Sequence changes in a minibinder against a Paracoccus DUF4102 domain-containing protein

The target was a DUF4102 domain-containing protein from Paracoccus.

Target sequence: MRNRERLTEKLVRAAERRVKAWQIFDTEVLGLSICIYPSGGRSFMFDYRAAGRQRRLTIGRWPEWNVTAARERAKALRRVIDSGLDPLSEREEIREAPRFPDLVDR

Starting binder sequence: DELLEEIAEELRYIFDDPETQRRLLAAAAEFFRTRDVRILFEAYRRVRRKIGSGSAEQWAALVEMYLAAEELAEFRRLVREENQ

Folding the sequences together gives this model.
């Protein structure tokens, strides 16, 4: 059973830490959650599937990231995943790729 | 330990290789015993070298949630210097 609520700045600020990390999943953006850690730290997460595996990517630490920004990032990540790419794949980070920017950019 | 079990579960979502997961969990366990952020930073460097910058950033983001303010500042300083 998962905690599901519409994420707001008030909810994120007011959520109490527990002895274990716990999450509140956003009802507006599928896969987006805020994870509240025992330290009191809070981080936005994006859960998704790629190549048959369940993956989890950290978007960023609250309040450096807010709910609005986290939703925008999660939607952008969803589009990348829907195009067949995995944001956690090493291939997406190769800086030394051949120099054909018009073919590989975008 | 409950914290280590949480970290182990999160490592399975981030990393495919069980040996990588085991090595990173061991680094976390040693950090909890010693509170020496350099243990976490050396693991960061190894992930960055062996796997890639994105995976290393995910390791950093995970462990930062378990750091006190002074530890977090020092860890981030080390990471920043490494990326220059």
């Amino acid at each position: 059973m998962r905690n599901r609520e519409r994420l707001t700045e008030k909810l994120v600020r007011a959520a109490e830490r527990r002895v274990k990390a716990w999450q509140i999943f956003d009802t507006e953006v599928l896969g987006l959650s805020i994870c509240i850690y025992p330290s009191g730290g809070r981080s936005f997460m994006f859960d998704y599937r790629a190549a048959g595996r369940q993956r989890r990517l950290t978007i960023g630490r609250w309040p450096e990231w807010n709910v609005t920004a986290a939703r925008e990032r999660a939607k952008a990540l969803r589009r990348v995943i829907d195009s067949g790419l995995d944001p956690l794949s090493e291939r997406e980070e190769i800086r030394e790729a051949p120099r054909f920017p018009d073919l590989v950019d975008r | 330990d409950e914290l280590l079990e949480e970290i182990a579960e999160e490592l399975r979502y981030i990393f495919d290789d069980p040996e990588t997961q085991r090595r990173l969990l061991a680094a976390a366990a040693e950090f909890f015993r010693t509170r020496d952020v350099r243990i976490l930073f050396e693991a960061y460097r190894r992930v960055r070298r062996k796997i890639g910058s994105g995976s290393a950033e995910q390791w950093a983001a995970l462990v930062e949630m378990y750091l006190a303010a002074e530890e977090l500042a020092e860890f981030r300083r080390l990471v920043r210097e490494e990326n220059q």

All structures and effects on binding were predicted computationally, and none was measured experimentally.

In round 1, L72Y in helix 5 of the binder decreased predicted affinity relative to the starting design. Leu72 had only grazed target Arg61, whereas the larger tyrosine lay against it. The binder also shifted, bringing its Tyr13 against target Arg55 and its Asp16 into a salt bridge with the same arginine. These added contacts did not explain the decrease, and the starting design was retained.

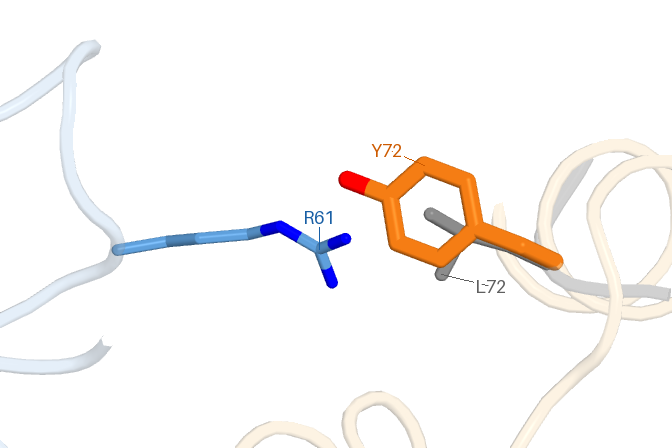
L72Y beside target Arg61, with the old side chain in gray, the new one in orange and target residues in blue. The close-ups each come from a single predicted structure, whose polar contacts are dashed; the text goes by what most predictions agree on, which may be fewer bonds.

Round 2 tested D16N, in the loop after helix 1, and the change was predicted to be neutral. Asp16 had formed a salt bridge with target Arg53, and the uncharged asparagine stayed against that residue with a hydrogen bond. Elsewhere, binder Tyr13 gained contact with target Arg55, and binder Ile51 lost contact with target Glu90. A neutral polar group appeared sufficient here, but the change was not kept.

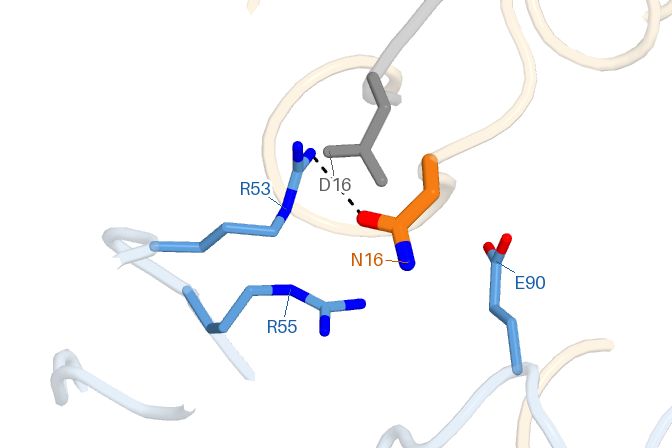
D16N with target Arg53, Arg55 and Glu90.

In round 3, S55Y in helix 4 was predicted to strengthen binding. The small serine had scarcely reached target Leu88 and Glu93, while tyrosine rested against Leu88 and hydrogen-bonded to target Asp86. The site probably suited a ring that could cover a nonpolar side chain and still present a hydroxyl to a carboxylate. Binder Tyr13 and Asp16 also gained contacts with target Arg55, and binder Ile51 parted from target Glu90. S55Y was carried forward.

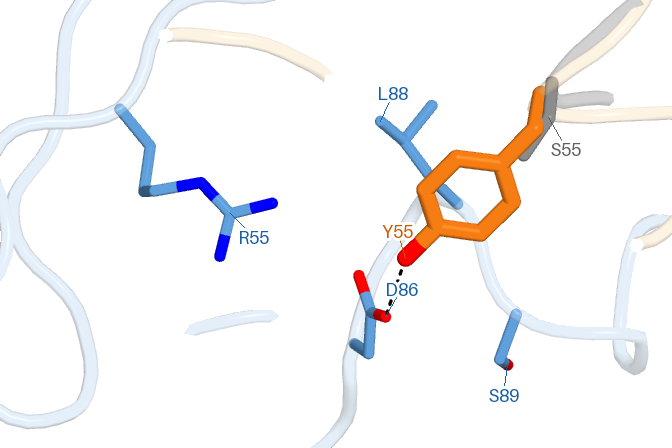
S55Y with target Arg55, Asp86, Leu88 and Ser89.

Round 4 introduced M65N, also in helix 4, and predicted affinity increased. Methionine had been lodged among target Tyr37, Gly41, Arg42, Ser43 and Arg61. Asparagine preserved the packing against Tyr37 and the hydrogen bond from the binder backbone to target Ser39, and added side-chain hydrogen bonds to Tyr37, Ser43 and Arg61. A compact amide likely satisfied this polar patch better than a hydrophobic chain did. The best design so far now carried S55Y+M65N.

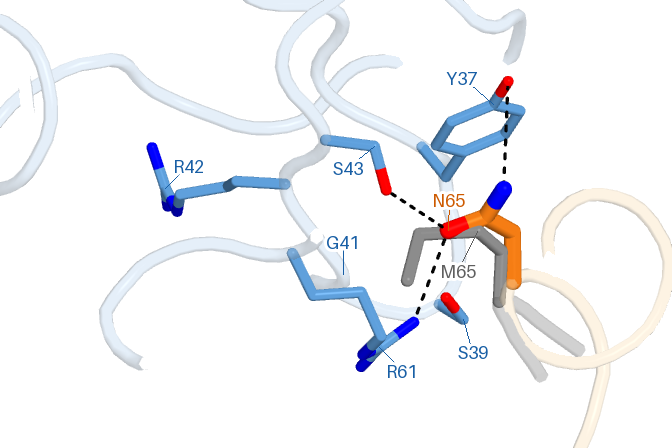
M65N with target Tyr37, Ser39, Gly41, Arg42, Ser43 and Arg61.

In round 5, A61P was predicted to be strongly deleterious. Alanine and proline both sat against target Thr58, so the contacts offered no explanation. Position 61 lies within helix 4, however, where proline, which lacks a backbone amide hydrogen, may have strained a helix carrying much of the interface. Alanine was retained.

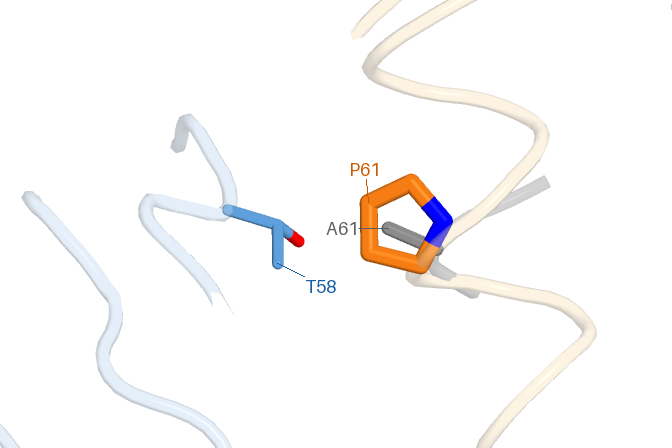
A61P with target Thr58.

The change in round 6, R22A in helix 2, left predicted affinity essentially unchanged. Neither arginine nor alanine made a persistent contact with the target, which was consistent with the long, charged side chain being dispensable for the modelled interaction. The change was not adopted.

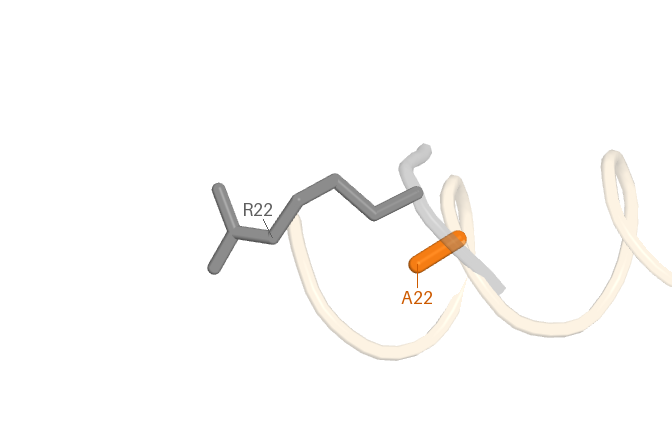
R22A, with no target residue near enough to be drawn.

In round 7, A68S, in the loop between helices 4 and 5, was predicted to be neutral. Alanine had no stable partner on the target, and the added hydroxyl of serine found none either. The best design so far stayed as it was.

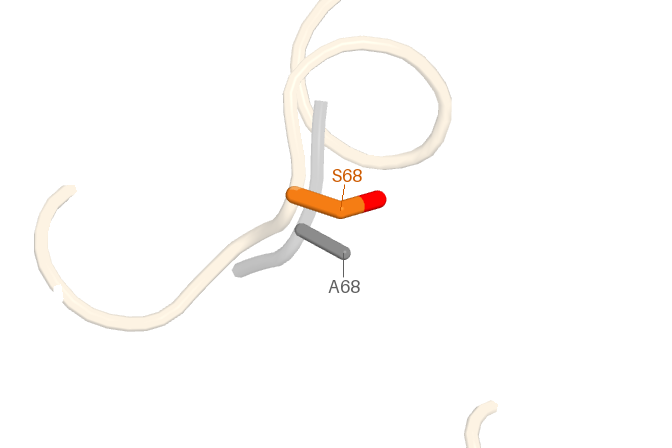
A68S, with no target residue within drawing range.

Round 8 tested R46A in helix 3, with no appreciable effect on predicted affinity. This position did not consistently engage the target before or after the change, so shortening the side chain removed no lasting interaction with it. Arg46 was kept.

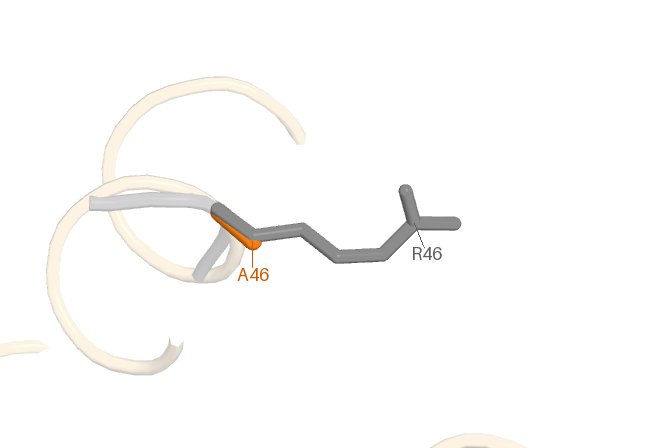
R46A, with no target residue close enough to appear.

In round 9, N65Q+R76M greatly decreased predicted affinity. Glutamine, one methylene longer than asparagine, still lay against target Tyr37 and bonded to Ser43, but the hydrogen bonds to target Tyr37, Ser39 and Arg61 were gone. In helix 5, Arg76 had formed a salt bridge with target Glu64, whereas methionine made no lasting contact. Binder Glu6 also lost its bond to the backbone of target Ala21, and binder Tyr66 left Tyr37, although the binder's own Glu64 gained a salt bridge with target Arg61. Either change could have contributed, and both were discarded.

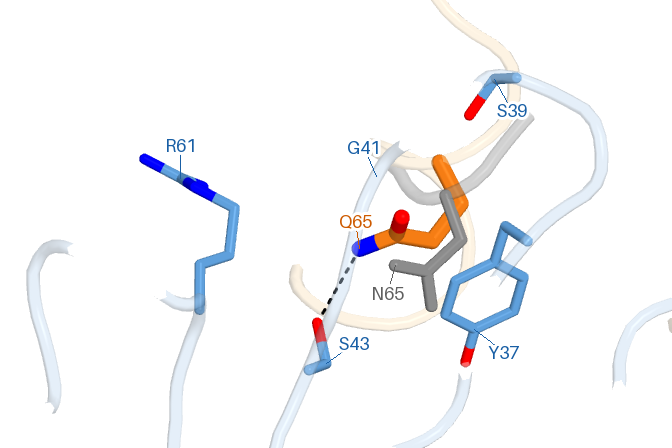
N65Q with target Tyr37, Ser39, Gly41, Ser43 and Arg61.

Round 10 placed F15K in the loop after helix 1, and this was predicted to weaken binding. Phe15 had only brushed target Arg53, and lysine had no regular target partner. The binder shifted, losing the hydrogen bond from its Arg12 backbone to target Arg53 and the salt bridge from its Asp16 to target Arg55, while Asp16 settled against Arg53. Phenylalanine may have helped to position the loop, or a positive charge may have been unwelcome near these arginines. The change was dropped.

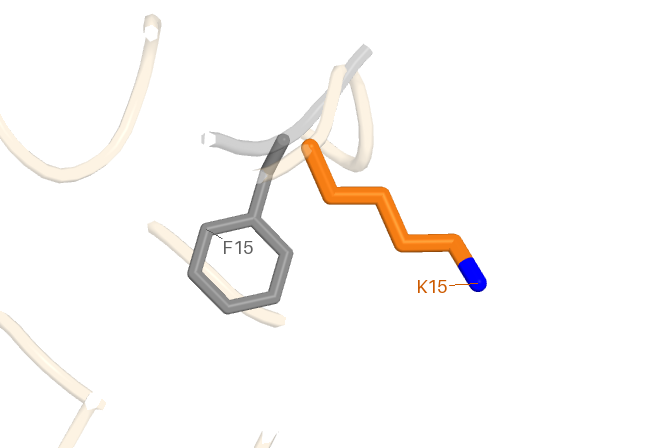
F15K, with no target residue near enough to be shown.

In round 11, R76Y caused a large decrease in predicted affinity and was not kept. Tyrosine gave up the salt bridge with target Glu64 for a glancing contact with target Pro101, while binder Glu64 came to rest against target Arg61. Although Arg76 had been close to the like-charged Arg61, its ion pair apparently outweighed any repulsion. This single change also suggested that losing Arg76 had contributed to the result of round 9.

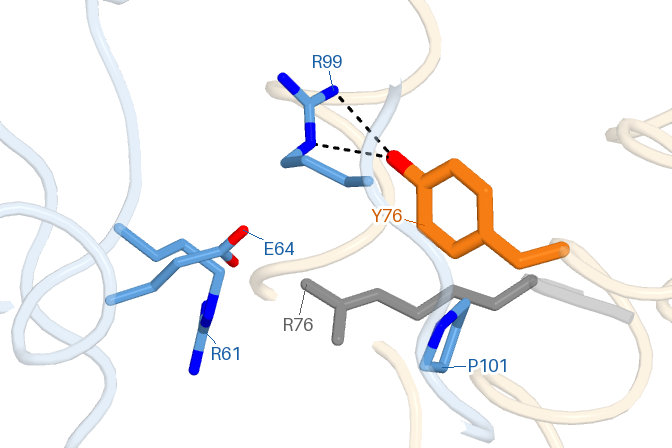
R76Y with target Arg61, Glu64, Arg99 and Pro101.

Round 12 combined Y55I+N65D, and the pair was predicted to be deleterious. Isoleucine maintained contact with target Leu88 but could not hydrogen-bond to Asp86. Aspartate kept the packing against target Tyr37 and the bonds to Ser39 and Ser43, and formed a salt bridge with Arg61, but lost the hydrogen bond to Tyr37. The binder moved, so that its Ile51 met target Glu90 and its Gly54 backbone bonded to target Glu93. The new interactions seemingly did not offset the lost ones, though the effects of the two changes could not be separated. Neither was retained.

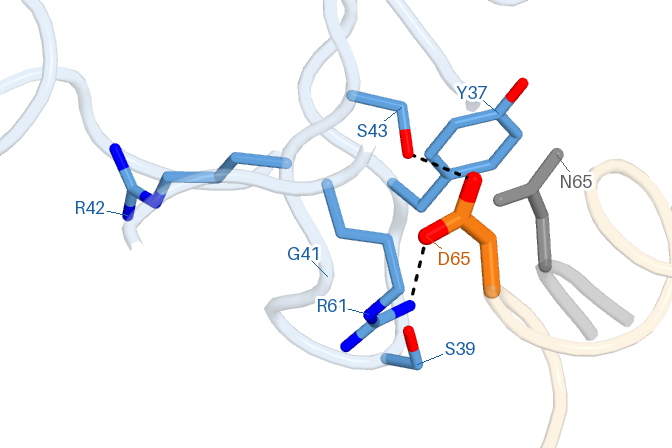
N65D with target Tyr37, Ser39, Gly41, Arg42, Ser43 and Arg61.

In round 13, E64P in helix 4 of the binder lowered predicted affinity. Both glutamate and proline made only marginal contact with target Arg61, and the losses fell on their neighbors. Binder Asn65 no longer hydrogen-bonded to target Tyr37 or Ser43, and binder Tyr66 came away from Tyr37. Proline probably distorted the backbone that presented these residues, and the change was set aside.

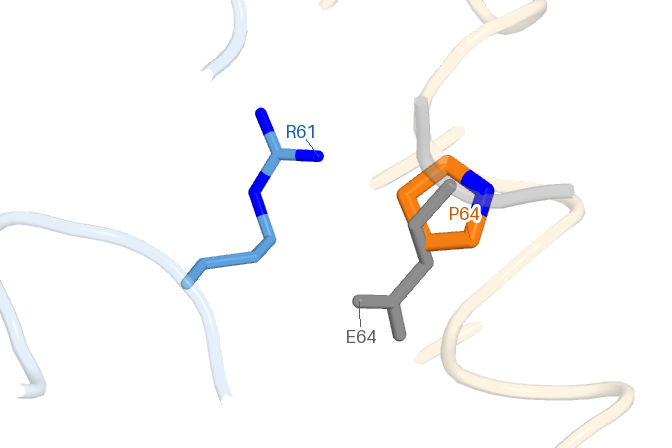
Binder change E64P with target Arg61.

N65Y, tested in round 14, was predicted to weaken binding substantially. Tyrosine lay against target Tyr37, Gly41, Ser43 and Arg61 and bonded to Ser43 and the backbone of Arg42, but lacked the hydrogen bonds that Asn65 had made to Tyr37, Ser39 and Arg61. Binder Tyr66 also lost contact with Tyr37, and binder Tyr13 lost its packing against target Gln54 and Arg55. The ring may have been too bulky to fit without disturbing other parts of the interface. Asn65 was retained.

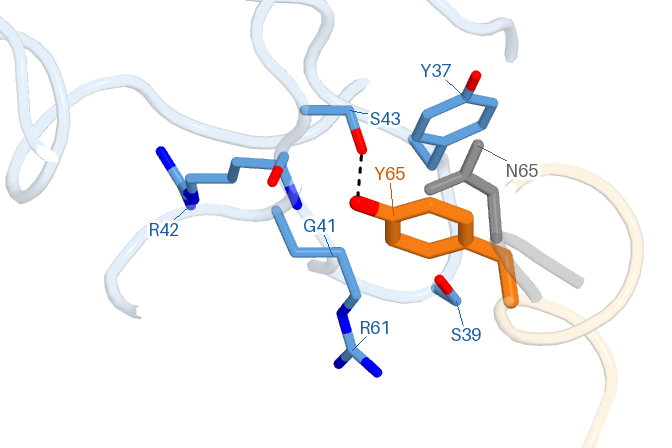
N65Y with target Tyr37, Ser39, Gly41, Arg42, Ser43 and Arg61.

In round 15, E6A+A61M was predicted to be beneficial. In helix 1, alanine removed the hydrogen bond from Glu6 to the backbone of target Ala21 and made no stable contact of its own. In helix 4, methionine lay against target Thr58, as alanine had. The longer, flexible side chain may have covered that part of the target strand more fully, but the contacts did not establish a cause and neither change was tested alone. Both joined the best design so far.

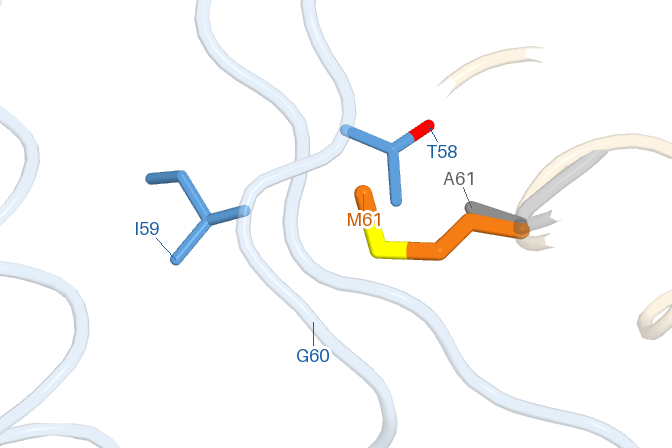
A61M with target Thr58, Ile59 and Gly60.

Round 16 introduced N65R+R76H, and predicted affinity decreased. Arg65 stayed against target Tyr37 and hydrogen-bonded to it and to Thr58, but gave up the bonds that Asn65 had made to target Ser39, Ser43 and Arg61. His76 lost the salt bridge with target Glu64 and only skimmed Arg61. Binder Glu10 and Tyr66 also separated from Tyr37, and the backbone of binder Glu64 lost its bond to Arg61, while binder Tyr55 gained packing against target Asp86. Losses at either changed position could have been responsible, and the pair was rejected.

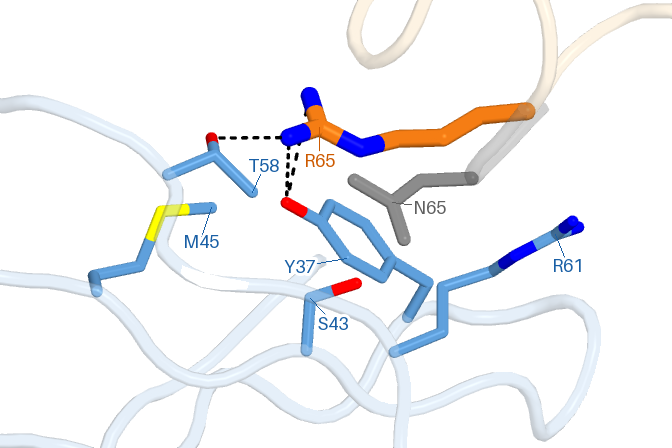
N65R with target Tyr37, Ser43, Met45, Thr58 and Arg61.

In round 17, S53T+E64K, both in helix 4, was predicted to be strongly deleterious. Neither serine nor threonine at position 53 held a steady contact with the target. Binder Glu64 had hydrogen-bonded through its backbone to target Arg61, whereas lysine made only slight contact with that residue. Reversing the charge beside an arginine was a plausible cause, although an effect of the β-branched threonine on the helix could not be excluded. Neither change was kept.

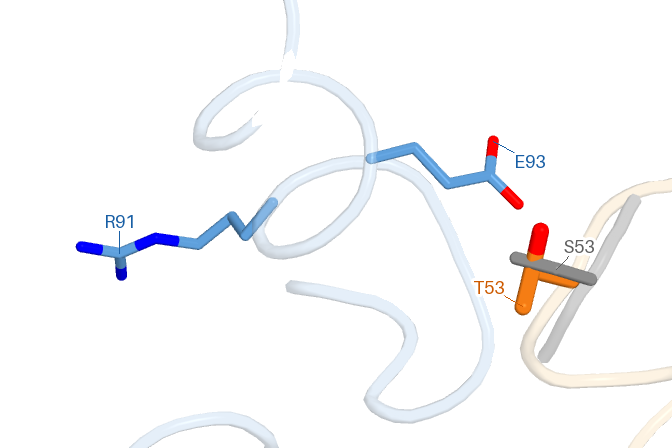
S53T with target Arg91 and Glu93.

The best design overall was that of round 15, carrying E6A+S55Y+A61M+M65N. Its predicted affinity was far higher than that of the starting design, and its interface was modelled with confidence.

Final binder sequence: DELLEAIAEELRYIFDDPETQRRLLAAAAEFFRTRDVRILFEAYRRVRRKIGSGYAEQWAMLVENYLAAEELAEFRRLVREENQ

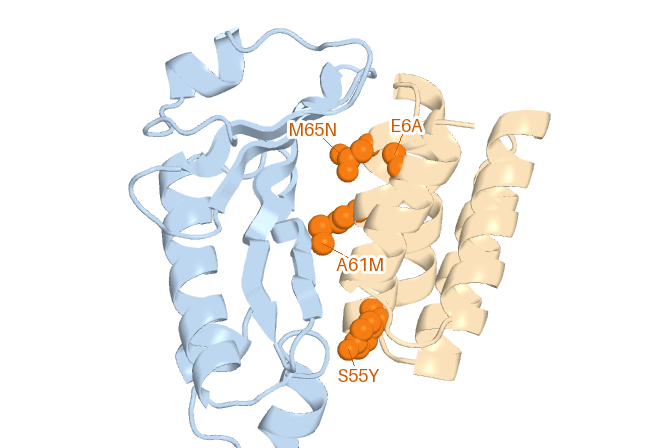
The whole final complex, with the target in pale blue, the binder in pale orange and the side chains that differ from the starting design as orange spheres.

Taken together, the predictions favored a binder whose helix 4 met the target's strands and nearby loops with well-fitted side chains. At position 65 they favored asparagine, a short amide able to pack against target Tyr37 and bond to Ser43 and Arg61. Methionine and tyrosine did less well there, as did glutamine, aspartate and arginine, each tested only alongside another change. At position 55 they favored tyrosine, which spanned target Asp86 and Leu88, and at position 76 in helix 5 an arginine paired with target Glu64. Methionine at position 61, against target Thr58, was favored in combination with alanine at position 6.

The modelled interface also rested on binder residues that were never varied: Gln58 against target Leu57, Thr58 and Leu88, Tyr66 and Glu10 at target Tyr37, Glu2 paired with target Lys20, and Arg12 to Ile14 along the target strand from Arg53 to Arg56. Beside that strand, binder position 16 accepted aspartate or asparagine, while the changes at positions 22, 46 and 68, which lacked target partners, made little difference. The predictions disfavored proline at positions 61 and 64 of helix 4, a bulky ring at 65, loss of Arg76, lysine in place of Phe15 and, less certainly, lysine at position 64 beside target Arg61.